Target, a bacterial endonuclease: MYNKELVGTAKCLRKNMTQEEKHLWYDFLKNYPVRFYRQKPVGDYIVDFYCAKARTVIELDGSQHYEEKEIVKDKIRTEFISKYKIKVIRIPNDAIRKNFDGVCDYIGDIIKHSL

Starting antibody Fv: VH: EVQLVESGAEVKKPGSSVKVSCKASGYSFRSYYMHWVRQAPGQGLEWMGGILPVLDTEYYAQKFQGRVTITADESTSTAYMELSSLRSEDTAVYYCARLPTRIYGDSDVWGQGTTVTVSS VL: QSALTQPASVSGSLGQSVTISCTGTSSDIITGGEVSWYQQHPGKAPNLMIYETNRASGVSNRFSGSKSGNTASLTISGLQAEDEADYYCSSLHNSYTAVFGGGTKLTVL

Residues are numbered sequentially along each chain, not by an antibody scheme. Binder residues are marked VH or VL, and unmarked residues belong to the target. Every structure and binding change described here is a computational prediction, not an experimental observation.

The site includes helical residues from Gly102 to His113, another helical stretch from Asp74 to Ser82, strand residues Lys87 to Pro92, and the loop residue Asn99. At the start, VH Leu52, VH Val54 and VH Leu55 gather around Tyr106. VH Arg30 forms a salt bridge with Asp105, VH Ser31 hydrogen-bonds to Asp109, CDR-H3 meets Ile110 and His113, and CDR-L3 meets Arg90. This design is the current lead as the trials begin.

## Trial 1: CDR-H2 and CDR-L3

VH Val54 rests against Gly102 and Tyr106 and makes a backbone hydrogen bond to Asn99, while VL His93 has no steady partner. What happens with VH Val54→Asn and VL His93→Asp?

Result: Predicted affinity falls sharply, and the lead stands. The variant cannot be placed reliably, so its contacts are unknown. A polar amide may suit the face of Tyr106 less well than valine does, but the two substitutions cannot be judged separately.

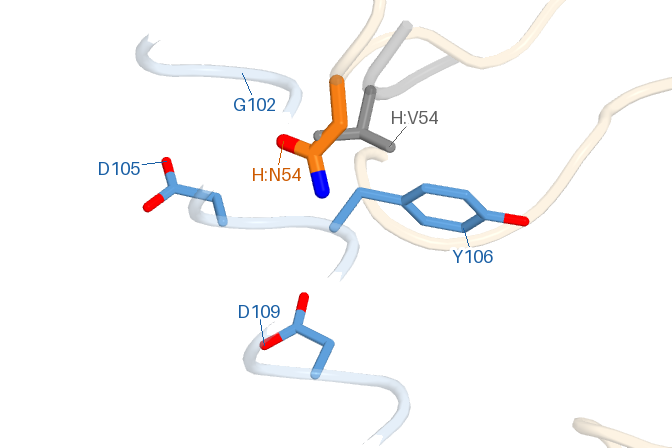
VH Val54→Asn, with the old side chain gray, the new one orange, and target residues Gly102, Asp105, Tyr106 and Asp109 blue. Dashes in these pictures mark polar contacts in a single prediction; the text goes by what most predictions agree on, which may be fewer bonds.

## Trial 2: CDR-H2 and CDR-L1

VH Asp56 makes no lasting contact, and VL Thr31 only grazes Thr78. What do you expect from VH Asp56→Arg with VL Thr31→Ile?

Result: Predicted affinity rises, and both substitutions enter the current lead. VL Ile31 sits against Thr78, while VH Arg56 brushes Asn99. Elsewhere, VH Thr57 gains Pro92, VH Ile103 gains Ile89 and VL Asp28 gains Asp74, although VL Asn94 no longer lies against Arg90. Isoleucine's larger nonpolar surface may fit the helix better, but either substitution could be responsible.

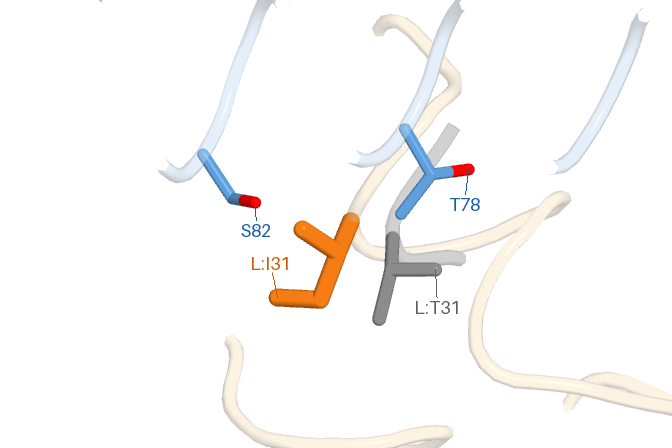
VL Thr31→Ile beside target Thr78 and Ser82, with the old binder laid onto the new pose.

## Trial 3: CDR-H2 and CDR-H3

VH Leu55 lies against Val103 and Tyr106, and VH Ile103 against Lys87, Ile89 and Ile110. How do VH Leu55→Trp and VH Ile103→Leu fare, given that both positions stay hydrophobic?

Result: There is a large decrease in predicted affinity, and neither is kept. No dependable bound structure emerges. The indole may be too bulky, or leucine's different branching may spoil the fit of CDR-H3.

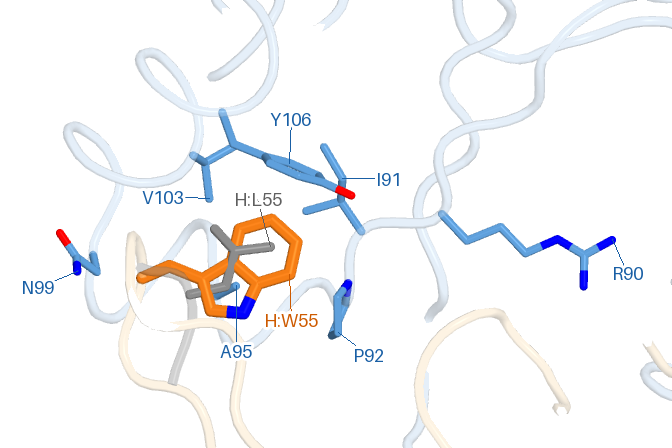
VH Leu55→Trp among target residues including Pro92, Ala95, Val103 and Tyr106.

## Trial 4: CDR-L1 and CDR-L3

VL Asp28 touches Asp74 and Lys75 and hydrogen-bonds to Thr78, while VL Asn94 leans on Arg77. What follows from VL Asp28→Tyr and VL Asn94→Asp?

Result: Predicted affinity is essentially unchanged, so the current lead stays. VL Tyr28 contacts Ile71 instead of the old partners. VL Asp94 forms a salt bridge with Arg77 and touches Arg90. The new charge pair may offset the lost hydrogen bond, or neither may matter much.

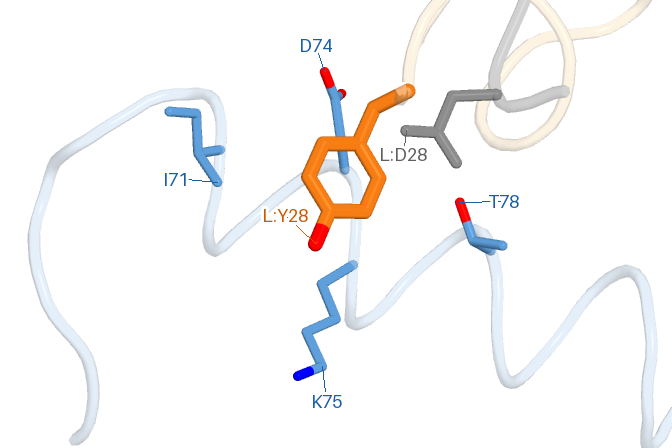
VL Asp28→Tyr with target Ile71, Asp74, Lys75 and Thr78.

## Trial 5: Charge at VH 55 and VL 28

Recall that VH Leu55 meets Val103 and Tyr106, and VL Asp28 meets Asp74, Lys75 and Thr78. What if we combine VH Leu55→Arg with VL Asp28→Ser?

Result: Predicted affinity decreases steeply, and the pair is dropped. The model offers no trustworthy contacts to inspect. A plausible cost is stripping water from a charged arginine on a nonpolar patch, though the serine may contribute.

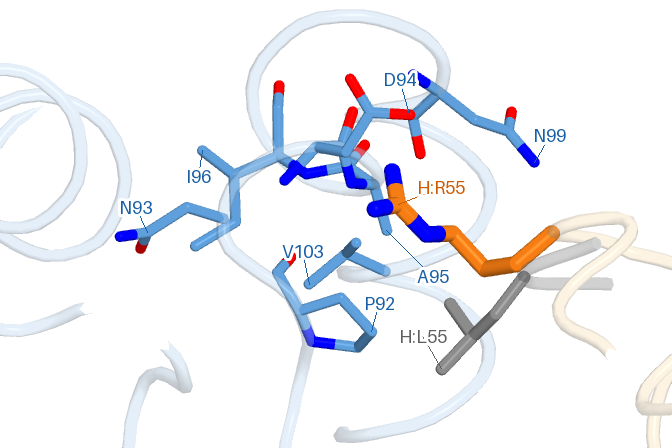
VH Leu55→Arg, laid onto the earlier design's pose, near target residues including Pro92, Ala95, Asn99 and Val103.

## Trial 6: Within CDR-L1

VL Gly32 makes a backbone hydrogen bond to Arg77, and VL Glu34 has no consistent contact. How does the interface respond to VL Gly32→Met and VL Glu34→Tyr?

Result: Predicted affinity falls, leaving the current lead in place. VL Met32 touches Asp74 and Lys75 but lacks the bond to Arg77, and VL Tyr34 finds no partner. VL Tyr96 gains a hydrogen bond to Asp61, while other contacts go, including that of VH Thr57 with Pro92. Glycine may permit a loop shape that methionine disfavors.

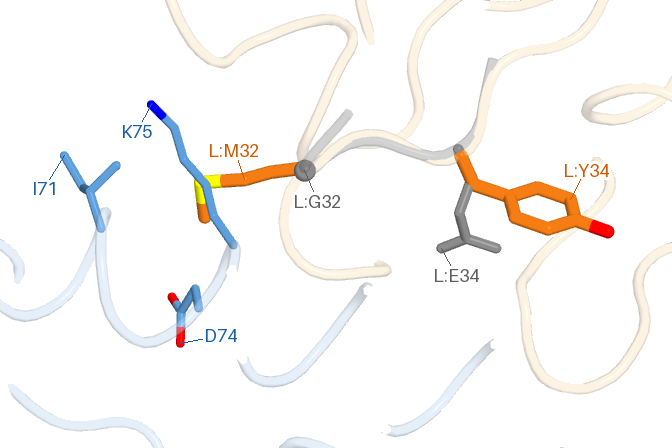
VL Gly32→Met and VL Glu34→Tyr with target Ile71, Asp74 and Lys75, the old binder laid onto the new pose.

## Trial 7: VH 55 and VL 96

VH Leu55 covers Val103 and Tyr106, while VL Tyr96 only skims Asp61 and Arg90. Where do VH Leu55→Trp and VL Tyr96→Asp take us?

Result: Predicted affinity falls a long way, and neither is carried forward. Yet VH Trp55 adds Ile91, Pro92 and Ala95 to the old partners, and VL Asp96 forms a salt bridge with Arg90. Among the losses, VH Val54 parts from Tyr106, so the large ring may disturb its neighbors. Both tryptophan variants fare badly, which casts suspicion on their shared substitution.

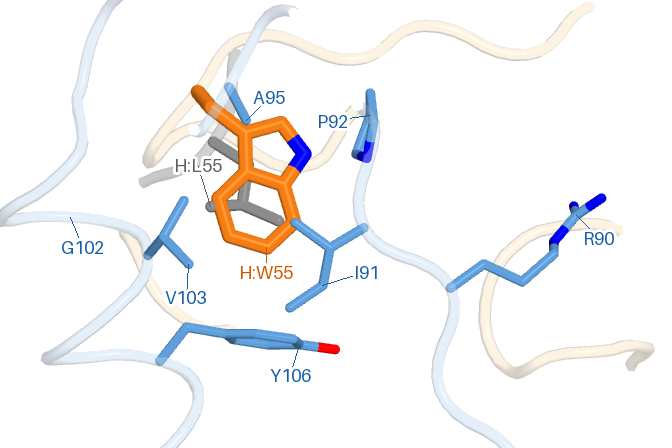
VH Leu55→Trp with target residues including Ile91, Pro92, Ala95, Val103 and Tyr106.

## Trial 8: VH 57 and VH 102

VH Thr57 touches Pro92. VH Arg102 lies along Ile81 and Lys87, close to the like charge of Arg77. What comes of VH Thr57→Tyr and VH Arg102→Glu?

Result: Predicted affinity holds about level, and the current lead is retained. VH Tyr57 keeps Pro92, while VH Glu102 keeps Lys87 and forms a salt bridge with Arg77. The better charge match may be cancelled by losses, including the Ile81 contact and the hydrogen bond from VL Asp28 to Thr78.

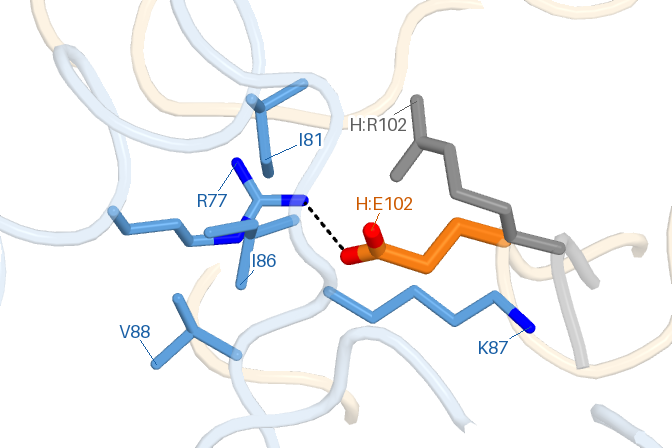
VH Arg102→Glu near target residues including Arg77, Ile81 and Lys87.

## Trial 9: VH 52 and VL 34

VH Leu52 presses against Tyr106, whereas VL Glu34 has no stable partner. What is your guess for VH Leu52→Gly with VL Glu34→Gln?

Result: A steep fall in predicted affinity rules the pair out, and the binding geometry is uncertain. Glycine removes a side chain that helps bury Tyr106, making it the likelier cause.

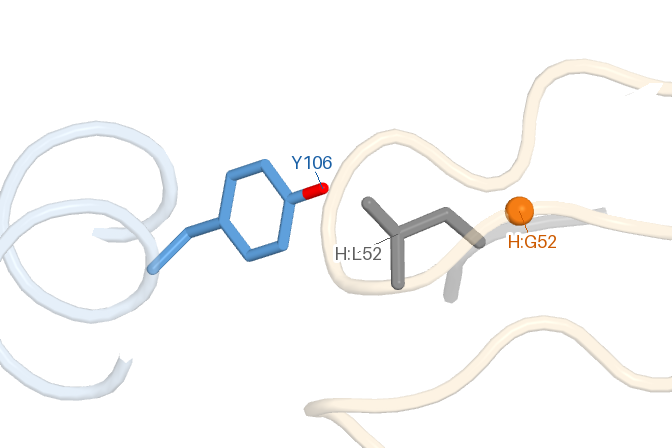
VH Leu52→Gly beside target Tyr106.

## Trial 10: VH 104 and VL 28

VH Tyr104 touches His113, and VL Asp28 still engages Asp74, Lys75 and Thr78. What do VH Tyr104→Leu and VL Asp28→Thr do?

Result: Predicted affinity increases, and this variant becomes the current lead. VH Leu104 reaches both Ile110 and His113, while VL Thr28 just brushes Lys75. Hydrogen bonds appear from VH Arg56 to Asn99 and from VL Asn94 to Arg90, although VH Ile103 leaves Lys87 and Ile89. Nonpolar contact with Ile110 may help, as may removing a negative charge beside Asp74.

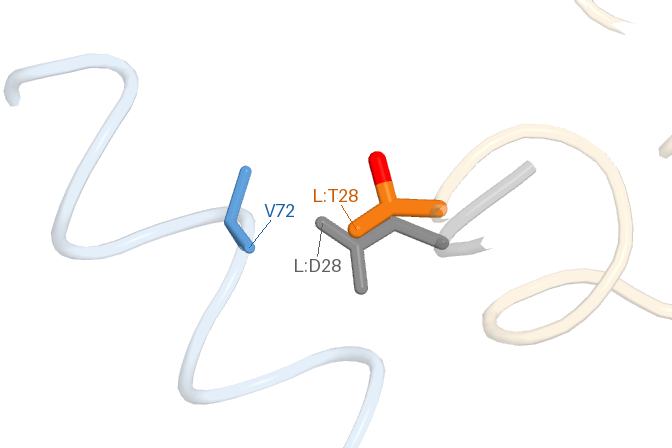
VL Asp28→Thr with target Val72, the old binder laid onto the new pose.

## Trial 11: VH 52 and VH 102

VH Leu52 remains on Tyr106, and VH Arg102 now only grazes Lys87. How does VH Leu52→Trp with VH Arg102→Asn compare?

Result: Predicted affinity decreases, so both are set aside. VH Trp52 still meets Tyr106 and VH Asn102 skims Val88, but the antibody shifts. VH Ile103 and VH Leu104 lose Ile110, and VH Arg56 loses its bond to Asn99. Accommodating the indole may pull CDR-H3 out of position.

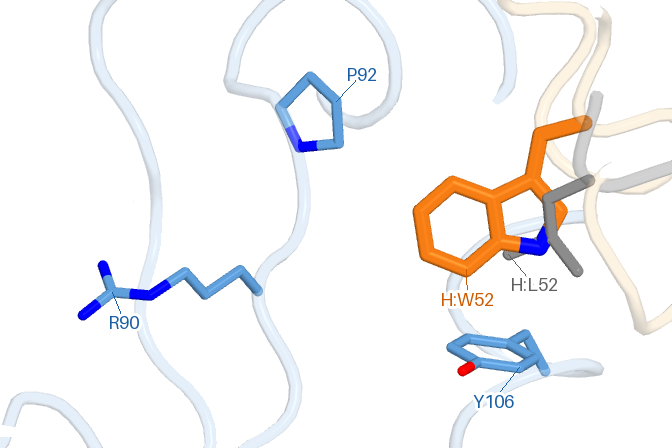
VH Leu52→Trp with target Arg90, Pro92 and Tyr106.

## Trial 12: VH 55 and VH 102

Besides touching Val103 and Tyr106, VH Leu55 now makes a backbone hydrogen bond to Asn99. VH Arg102 has its glancing contact with Lys87. What about VH Leu55→Met and VH Arg102→Ser?

Result: Predicted affinity hardly moves, and the current lead stays. The pose shifts, but VH Met55 preserves leucine's contacts, VH Ser102 touches Ile81, and VL Glu34 gains a salt bridge with Arg77. Flexible, nonpolar and similar in size, methionine appears to be a workable stand-in for leucine.

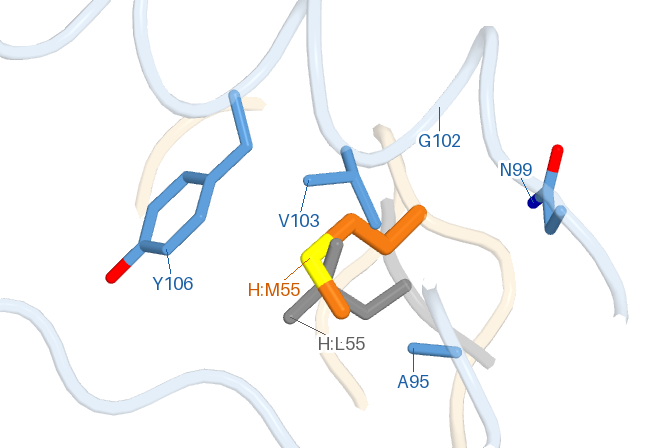
VH Leu55→Met among target Ala95, Asn99, Gly102, Val103 and Tyr106.

## Trial 13: VH 55 and VH 103

VH Leu55 engages Asn99, Val103 and Tyr106, while VH Ile103 rests on Ile110. Which way do VH Leu55→Phe and VH Ile103→Glu move the prediction?

Result: Predicted affinity falls, and neither is adopted. VH Phe55 spreads onto Ile91, Pro92 and Ala95 but loses the Asn99 bond. VH Glu103 only brushes Val88. The binder shifts, VH Leu104 leaves Ile110, and VH Ser31 loses its bond to Asp109. Aromatic bulk and a charge at a nonpolar contact are both plausible causes.

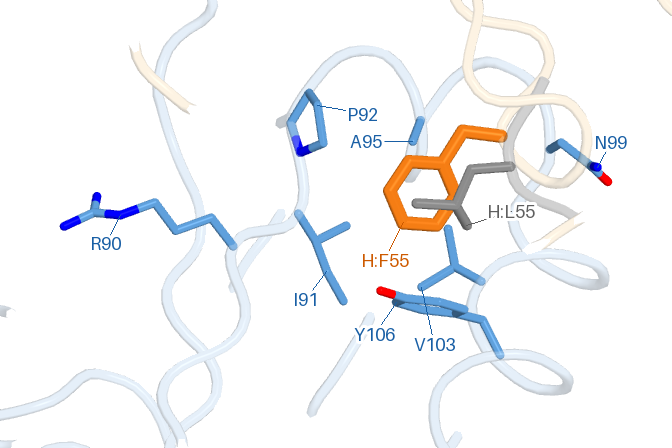
VH Leu55→Phe with target residues including Ile91, Pro92, Asn99, Val103 and Tyr106.

## Trial 14: CDR-H1 and CDR-H3

VH Ser31 hydrogen-bonds to Asp109, and VH Leu104 touches Ile110 and His113. What happens when VH Ser31→Tyr accompanies the reversion VH Leu104→Tyr?

Result: Predicted affinity rises, and both are kept. VH Tyr31 lies across Asp105, Tyr106 and Asp109. VH Tyr104 hydrogen-bonds to Asp109 and rests against it and His113. VH Ile103 regains Ile89, while the bonds from VH Arg56 to Asn99 and VL Asn94 to Arg90 disappear. Broader coverage of the helix may explain the gain. Since opposite swaps at VH 104 each occur in an improved pair, neither residue is shown to be superior there.

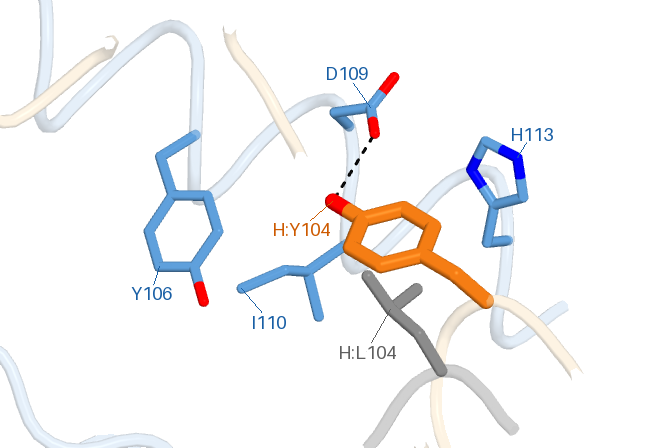
VH Leu104→Tyr with target Tyr106, Asp109, Ile110 and His113.

## What does this target want?

The best design overall comes from trial 14: VH: EVQLVESGAEVKKPGSSVKVSCKASGYSFRYYYMHWVRQAPGQGLEWMGGILPVLRTEYYAQKFQGRVTITADESTSTAYMELSSLRSEDTAVYYCARLPTRIYGDSDVWGQGTTVTVSS VL: QSALTQPASVSGSLGQSVTISCTGTSSTIIIGGEVSWYQQHPGKAPNLMIYETNRASGVSNRFSGSKSGNTASLTISGLQAEDEADYYCSSLHNSYTAVFGGGTKLTVL

It carries VH Ser31→Tyr, VH Asp56→Arg, VL Asp28→Thr and VL Thr31→Ile, and its predicted affinity is far above that of the start, with a confidently modelled interface.

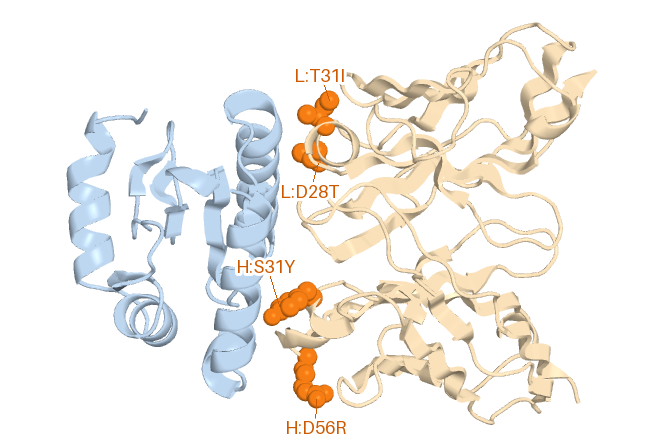
The final complex, with the target pale blue, the binder pale orange, and side chains that differ from the start as orange spheres.

Because substitutions come in pairs, preferences at single positions remain inferences. The predictions favor medium-sized nonpolar side chains around Val103 and Tyr106: VH Leu52, VH Val54, and leucine or perhaps methionine at VH 55. Around that core, they favor VH Arg30 paired with Asp105, VH Tyr31 along the helix, VH Ile103 against Ile89 and Ile110, and tyrosine or leucine at VH 104 by His113. In the light chain, they favor VL Ile31 on Thr78, neutral VL Thr28 by Lys75, and polar CDR-L3 residues that hydrogen-bond to Asp74, Arg77 and Arg90.

The predictions argue against glycine or tryptophan at VH 52, asparagine at VH 54, and aromatic rings or arginine at VH 55, and they suggest caution in replacing VH Ile103 or VL Gly32. No variant that adds a salt bridge to Arg77 or Arg90 overtakes the lead. What they favor is preserving the nonpolar fit around Tyr106 while refining the contacts beside it.